Interviewer: The target is Si:dkeyp-80c12.8 from Danio: MKKLCAVCILVIFTHDLARVSYTVMALKCNLCISKGTSLQCTPSVQTCFGSFDVCTHIQLRPQILGSASIRSCMTRSFCLIYTLNEDVNATCCNTDLCN

The starting antibody Fv is: VH: QVQLVQSGAEVKKPGASVKVSCKASGYSFTDLILSWVRQAPGQGLEWMGVIKPGLTPKYAQKLQGRVTMTTDTSTSTAYMELRSLRSDDTAVYYCARDGDAGLDVWGQGTTVTVSS VL: DIQMTQSPSSLSASVGDRVTITCRASEDVGFWVSWYQQKPGKAPKLLIYAASKLHTGVPSRFSGSGSGTDFTLTISSLQPEDFATYYCQQTTLPSTFGQGTKLEIK

Folding the sequences together gives this model.
Amino acid sequence: MKKLCAVCILVIFTHDLARVSYTVMALKCNLCISKGTSLQCTPSVQTCFGSFDVCTHIQLRPQILGSASIRSCMTRSFCLIYTLNEDVNATCCNTDLCN
Amino acid sequence: QVQLVQSGAEVKKPGASVKVSCKASGYSFTDLILSWVRQAPGQGLEWMGVIKPGLTPKYAQKLQGRVTMTTDTSTSTAYMELRSLRSDDTAVYYCARDGDAGLDVWGQGTTVTVSS
Amino acid sequence: DIQMTQSPSSLSASVGDRVTITCRASEDVGFWVSWYQQKPGKAPKLLIYAASKLHTGVPSRFSGSGSGTDFTLTISSLQPEDFATYYCQQTTLPSTFGQGTKLEIK
Repeated sequence: MKKLCAVCILVIFTHDLARVSYTVMALKCNLCISKGTSLQCTPSVQTCFGSFDVCTHIQLRPQILGSASIRSCMTRSFCLIYTLNEDVNATCCNTDLCN
Repeated sequence: QVQLVQSGAEVKKPGASVKVSCKASGYSFTDLILSWVRQAPGQGLEWMGVIKPGLTPKYAQKLQGRVTMTTDTSTSTAYMELRSLRSDDTAVYYCARDGDAGLDVWGQGTTVTVSS
Repeated sequence: DIQMTQSPSSLSASVGDRVTITCRASEDVGFWVSWYQQKPGKAPKLLIYAASKLHTGVPSRFSGSGSGTDFTLTISSLQPEDFATYYCQQTTLPSTFGQGTKLEIK
């Protein structure tokens, strides 16, 4: 089975980050995307929708291009997938702004 | 709609290995995340590890070095192999779907008896 | 690995009683707790996930609460079919289960 494409996964999730949550008990996560020589960004607050009940911090490790990272809302199952992928460093948590 | 069907009961001697299978149907196998859980007679549930096809498994610390979890996508089957068996490995072994809603689909269980 | 300490180990209760089972995590697990019911000779059945979310098909007399390290499962009005053993699980990786609570109906 082919490894998951870490760059492709990052691009897919950037499209989902603009959504507005309507849930009453919605988790809040840091939203922050960085790439290149600077890993710092100023996080904003993302309110998670429905089954997006995990905060994540995913770091890609391209040796030639420096580092890229994303902090965002995510589903538990996708966060598990990143945790099991050896091409990324991933943390998954589910308290407000834990990422 | 997902069903998990496990291999039959096994009787083993100490020092042997056992390999339990878990065949998935009713869902795309490559999208499944499967956990293995065991239960010794009269005891509670013990989480053993998790696997997704194509990714590296993660195991309970206690079992690291004795357990190997694999998948065969062509047969939609997951495997759990436990080596260097001891009498306290006697248990019912379950596979279960792990996802957004926890372990929501369980196999029927496979009894493994380790006796001298 | 994170330890889950479940209490009580067993209890007896009558039909109609309110039952509360607790689980304490050795570290902060956020909302990552699931609850299971297991009847003798059967695989466990998911009741509650994400600490408080009721799984599809589970009767509304079951509820869960808590976050961080302290979690509860409540059965608001005990029924005869609720005789079972109940387990909590912290669902971070690596995952761990509590030791179980055996509920006996008087």

Designer: All structures and binding changes here are computational predictions, not observations.

Interviewer: Numbering each chain sequentially, with H: for heavy, L: for light and no prefix for the target, do H:I33N, H:G54Y and L:V29T together strengthen binding?

Designer: No, predicted binding weakens. In the starting design, our reference, H:Ile33 rests against Ser77 and Leu80, H:Gly54 has no stable contact, and L:Val29 grazes Asn94. Polar asparagine may suit that helix poorly, but the mutant cannot be placed reliably, so the cause stays open.

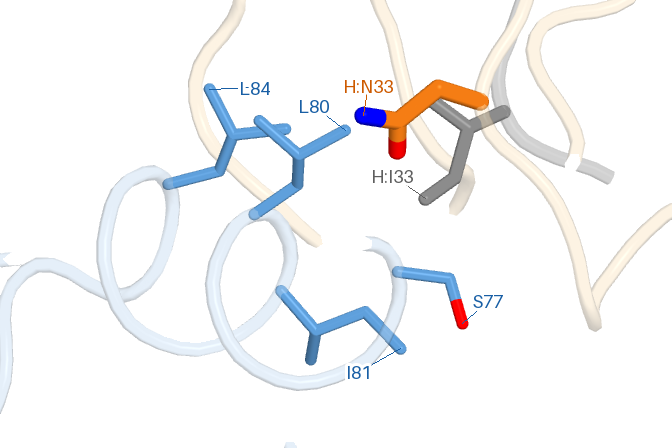
H:I33N overlaid on the reference pose near Ser77 and Leu80, with the old side chain gray, the new orange and target residues blue. Throughout, dashed lines are the polar contacts of just the one model drawn; the description keeps to bonds found in a majority of the models.

Interviewer: Evaluate the effect of H:T56L, H:G99E and L:A50L on affinity.

Designer: Computed affinity decreases. In the reference, H:Thr56 hydrogen-bonds to Glu86, the H:Gly99 backbone bonds to Arg76, and L:Ala50 brushes Asp53. Larger side chains might crowd these sites, though there is no dependable mutant pose to confirm it.

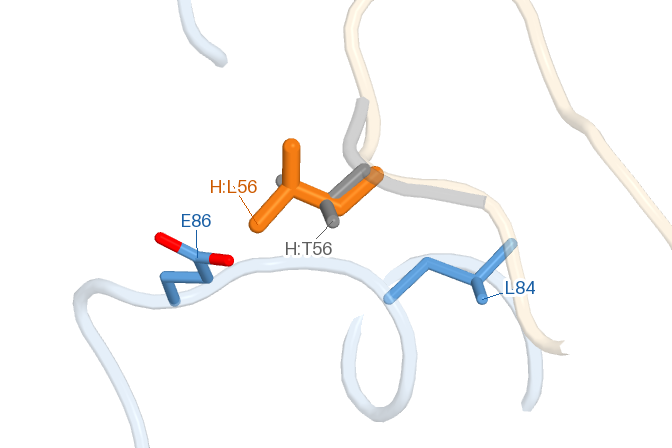
H:T56L overlaid on the reference pose near Leu84 and Glu86.

Interviewer: Is H:T56L alone likely to reinforce the interaction?

Designer: No, it is predicted to stay as is. Leucine gives up the hydrogen bond but still lies against Glu86. That bond seems dispensable, so the previous loss probably involves the other mutations.

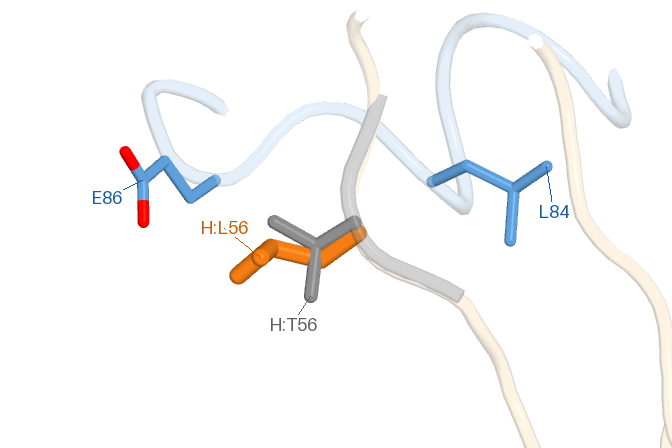
H:T56L beside target Leu84 and Glu86.

Interviewer: Predict which way H:L55G, H:G102Q and L:T91S shift affinity.

Designer: Downward; modelled affinity drops. In the reference, H:Leu55 covers Ile81, Leu84 and Asn85, while Arg76 lightly meets H:Gly102 and bonds to the L:Thr91 backbone. Glycine would remove hydrophobic cover, but with three mutations and an uncertain pose, that explanation is tentative.

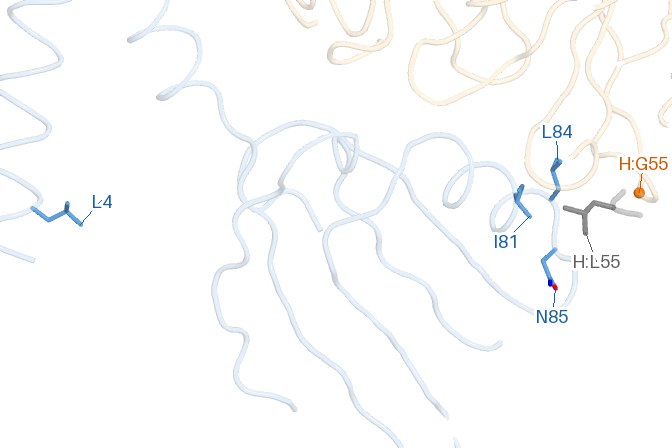
H:L55G with target Ile81, Leu84 and Asn85.

Interviewer: How would binding shift with L:F31T?

Designer: No real shift is expected. This CDR-L1 phenylalanine leans on Asn94 and bonds to it through the backbone. Threonine hardly reaches it, and H:Ile33 also loses Leu80. The contacts don't explain why these losses are tolerated.

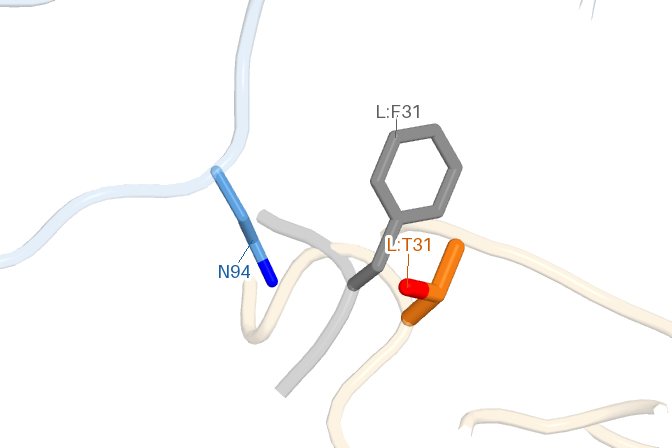
L:F31T beside target Asn94.

Interviewer: Choose one label for H:K52H: beneficial, detrimental or neutral.

Designer: Beneficial, by prediction, and this mutant becomes the reference. Both residues contact Ile81 from CDR-H2, but now H:Val50 and H:Lys58 reach Leu84, and L:Trp32 reaches Leu80. A compact, mostly uncharged ring may settle against this hydrophobic helix face more easily than lysine.

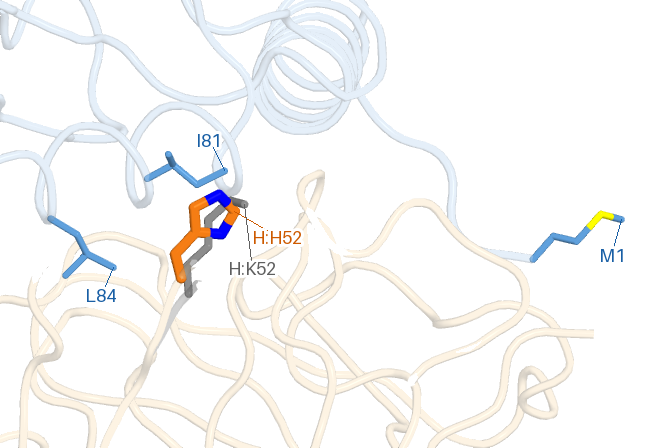
H:K52H with target Ile81 and Leu84.

Interviewer: Does L:F31V strengthen the hold on the target?

Designer: No, predicted binding stays roughly where it was. Valine preserves both the packing and the backbone bond with Asn94, suggesting that a ring is not required in this setting.

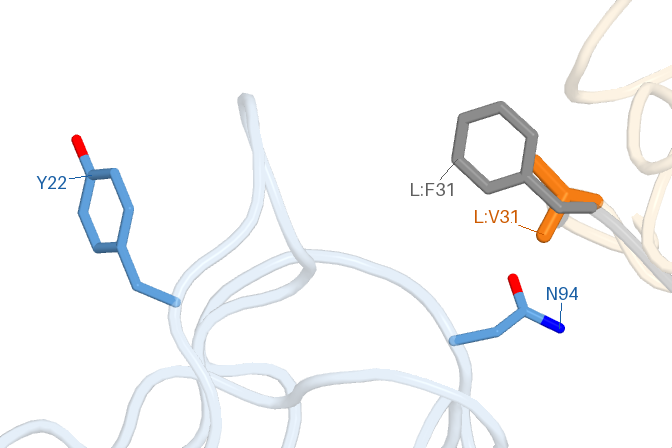
L:F31V with target Tyr22 and Asn94.

Interviewer: Evaluate the effect of L:W32F on affinity.

Designer: Computed affinity increases greatly, making this the reference. Tryptophan in this CDR-L1 position contacts Val54, Arg76, Leu80, Cys92 and Asn94. Phenylalanine trades Leu80 for Cys93 and keeps the rest. The smaller ring may fit better against the target's strands, although that modest exchange hardly explains so large a gain.

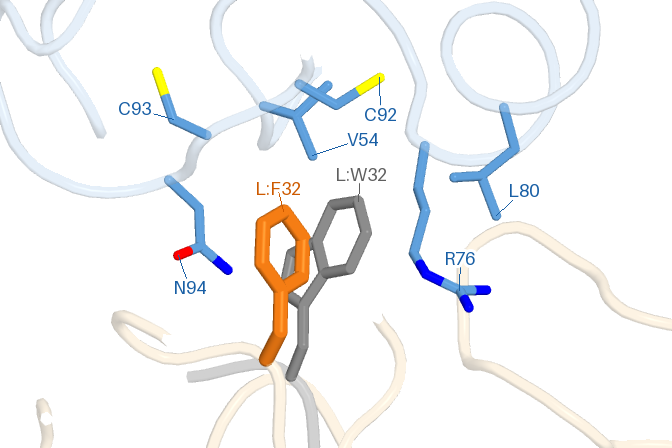
L:W32F among target Val54, Arg76, Leu80, Cys92, Cys93 and Asn94.

Interviewer: Are H:T56H, H:D98R and L:F31R likely to reinforce the interaction?

Designer: No, it is predicted to be severely undermined. In the reference, H:Thr56 bonds to Glu86, H:Asp98 forms a salt bridge with Arg76, and L:Phe31 lies against Asn94 and Thr95. An arginine facing Arg76 plausibly turns attraction into repulsion, but no trustworthy pose emerges, and any of the three could contribute.

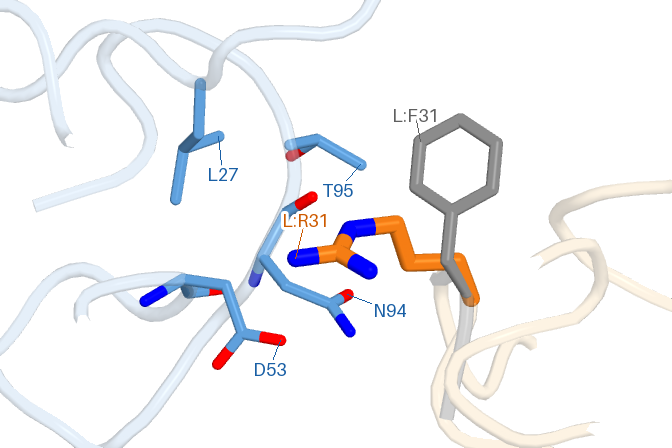
L:F31R overlaid on the reference pose near Asp53, Asn94 and Thr95.

Interviewer: Predict which way L:F31Y shifts affinity.

Designer: Neither way; modelled affinity is about unchanged. Tyrosine keeps the backbone bond to Asn94 and the packing against Asn94 and Thr95. Its hydroxyl finds no new target partner, and the reference keeps phenylalanine.

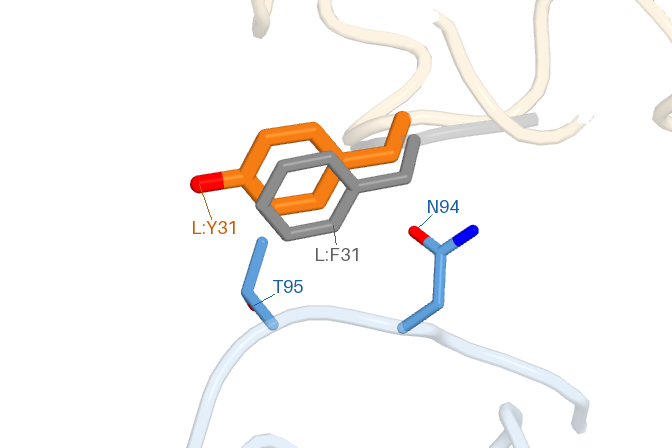
L:F31Y beside target Asn94 and Thr95.

Interviewer: How would binding shift with H:L55I, L:G30S and L:F31Y?

Designer: It is expected to weaken sharply. H:Ile55 keeps Leu84 but loses leucine's contacts with Ile81 and Asn85. L:Ser30 adds a hydrogen bond to Asn94, which glycine only skims, and L:Tyr31 preserves the existing contacts. Isoleucine's branching near the backbone may spoil the fit on the helix, though a cost from serine cannot be excluded.

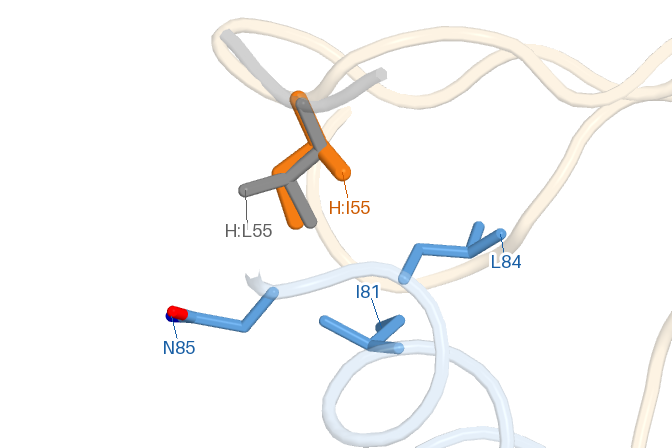
H:L55I with target Ile81, Leu84 and Asn85.

Interviewer: Choose one label for H:L32A, H:D100H and L:V29Y together: beneficial, detrimental or neutral.

Designer: Strongly detrimental in the prediction. H:Asp100 in CDR-H3 touches Ser51 and Thr75 and hydrogen-bonds to both the side chain and backbone of Ser77. Histidine engages only Thr75. H:Ala32 and L:Tyr29 lose faint contacts with Ser77 and Asn94, respectively.

The binder also shifts: L:Phe31 moves its packing from Asn94 and Thr95 to Arg76 and Leu80, H:Lys58 leaves Leu84, and L:Gly30 gains a backbone bond with Asn94. Aspartate is well suited to accepting hydrogen bonds near a helix's start, so its loss is a plausible, unisolated cause.

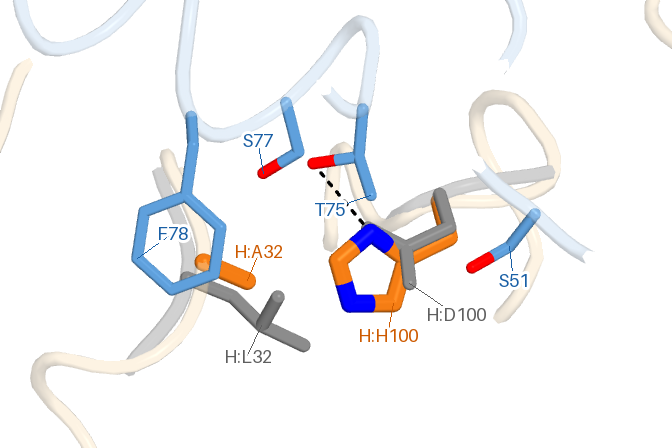
H:D100H and H:L32A near Ser51, Thr75 and Ser77, with the reference overlaid on the new pose.

Interviewer: Does L:L93P strengthen the hold on the target?

Designer: No, predicted binding gets weaker. Both residues touch Leu80, so the contacts alone don't explain it. Proline may constrain CDR-L3 or offer less hydrophobic surface.

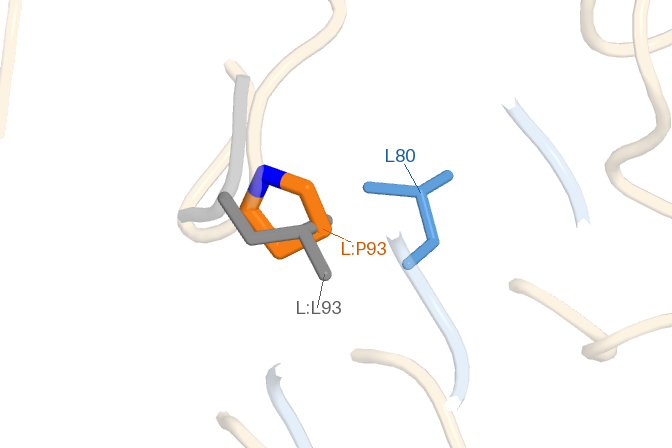
L:L93P near Leu80, with the reference overlaid on the new pose.

Interviewer: Evaluate the effect of L:T91S on affinity.

Designer: There is no discernible effect on computed affinity. This CDR-L3 position bonds to Arg76 through its backbone, which presumably lets serine serve equally well. H:Asp100 loses its own backbone's bond to Ser77 without evident cost.

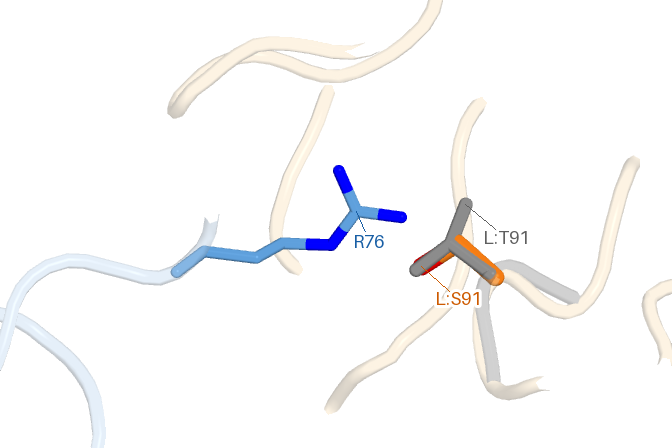
L:T91S beside target Arg76.

Interviewer: Are H:L32I, L:G30Q and L:F31Y likely to reinforce the interaction?

Designer: Yes, reinforcement is predicted, and all three enter the reference. Where glycine only skims Asn94 and Thr95, L:Gln30 lies against Cys93 and Thr95 and hydrogen-bonds to the Asn94 backbone. H:Ile32 grazes Ile81 as well as Ser77, and L:Tyr31 keeps phenylalanine's contacts. Glutamine's reach and polar tip offer a plausible explanation, since tyrosine alone is neutral, but no mutant isolates its contribution.

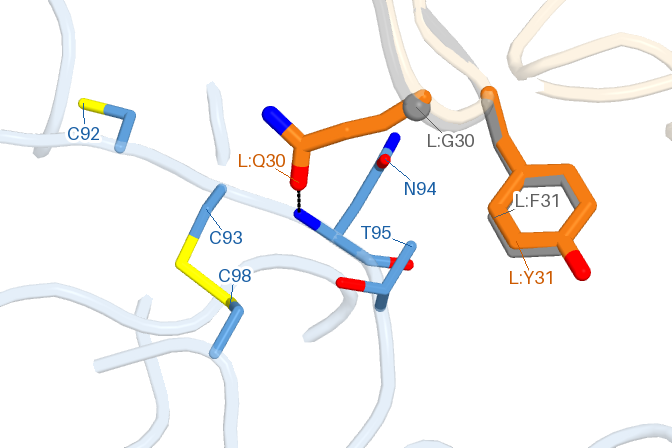
L:F31Y and L:G30Q with target Cys93, Asn94 and Thr95.

Interviewer: Predict which way L:Y31T shifts affinity.

Designer: Downward; modelled affinity drops. Threonine keeps the backbone bond and adds a side-chain bond to Asn94, but loses packing against Asn94 and Thr95. Since threonine is tolerated in the starting design, this packing may matter more once the neighbouring residues have changed.

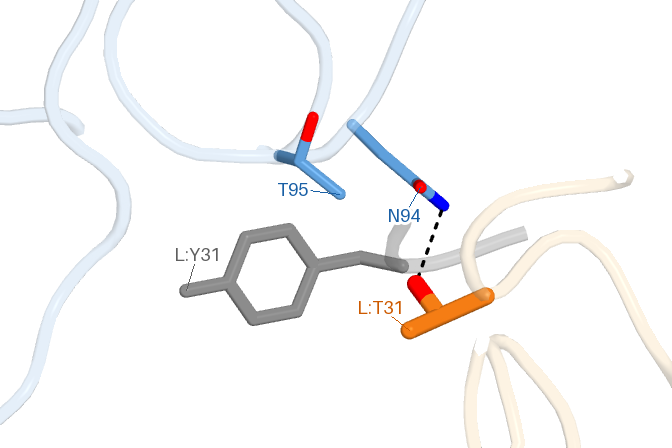
L:Y31T beside target Asn94 and Thr95.

Interviewer: How would binding shift with H:D98Y?

Designer: It is expected to weaken greatly. Tyrosine swaps the CDR-H3 salt bridge with Arg76 for contact with Leu80. Elsewhere, the salt bridge from L:Lys53 to Asp53 breaks, H:Lys58 leaves Leu84, and L:Gln30 leaves Thr95. H:Ile33 gains Ser77 and L:Phe32 gains Arg76, but added packing apparently cannot replace the charge pairing and other lost contacts.

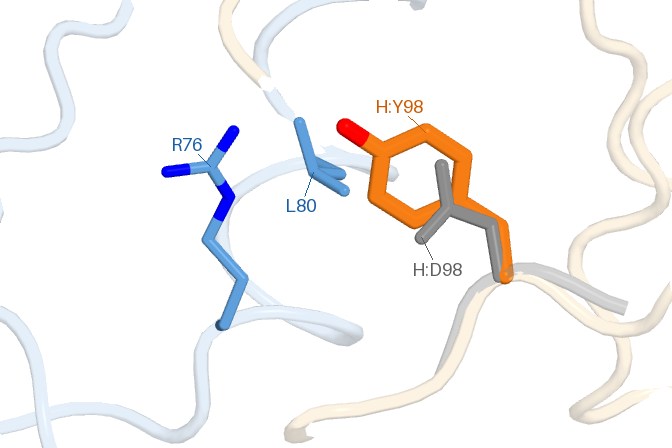
H:D98Y with target Arg76 and Leu80.

Interviewer: Which design is best overall?

Designer: The one carrying H:L32I, H:K52H, L:G30Q, L:F31Y and L:W32F, predicted to bind far better than the start: VH: QVQLVQSGAEVKKPGASVKVSCKASGYSFTDIILSWVRQAPGQGLEWMGVIHPGLTPKYAQKLQGRVTMTTDTSTSTAYMELRSLRSDDTAVYYCARDGDAGLDVWGQGTTVTVSS VL: DIQMTQSPSSLSASVGDRVTITCRASEDVQYFVSWYQQKPGKAPKLLIYAASKLHTGVPSRFSGSGSGTDFTLTISSLQPEDFATYYCQQTTLPSTFGQGTKLEIK

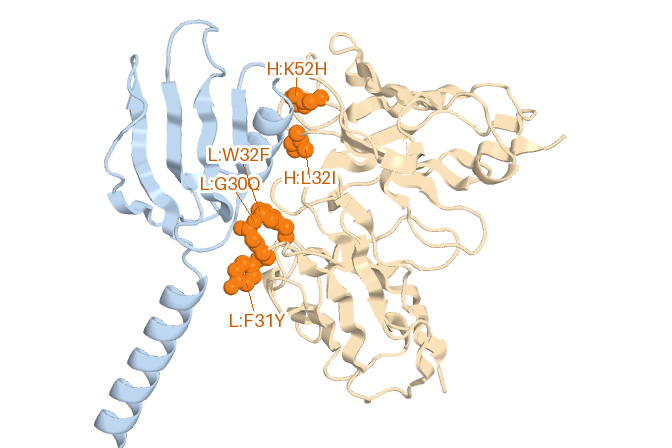
The final complex, with the target pale blue, the binder pale orange and side chains that differ from the start as orange spheres.

Interviewer: What does this target want from a binder?

Designer: At Arg76 and Ser77, the predictions favor short acidic side chains: H:Asp98 for the salt bridge and H:Asp100 for hydrogen bonds, supported by the backbones of H:Gly99 and L:Thr91. Along Leu80, Ile81 and Leu84, they favor hydrophobic cover from H:Ile33, H:Val50, H:Leu55 and L:Leu93, with H:His52 in place of lysine. Around Val54 and Cys92 to Thr95, they favor L:Phe32 over tryptophan, beside the long, polar L:Gln30 and a residue that packs well, such as L:Tyr31. L:Lys53 pairs with Asp53.

They argue against tyrosine replacing H:Asp98, proline replacing L:Leu93, and trading L:Tyr31's packing for a hydrogen bond. Replacing H:Ile33, H:Leu55, H:Gly99 or H:Asp100 also looks risky, though that evidence comes only from combined mutations.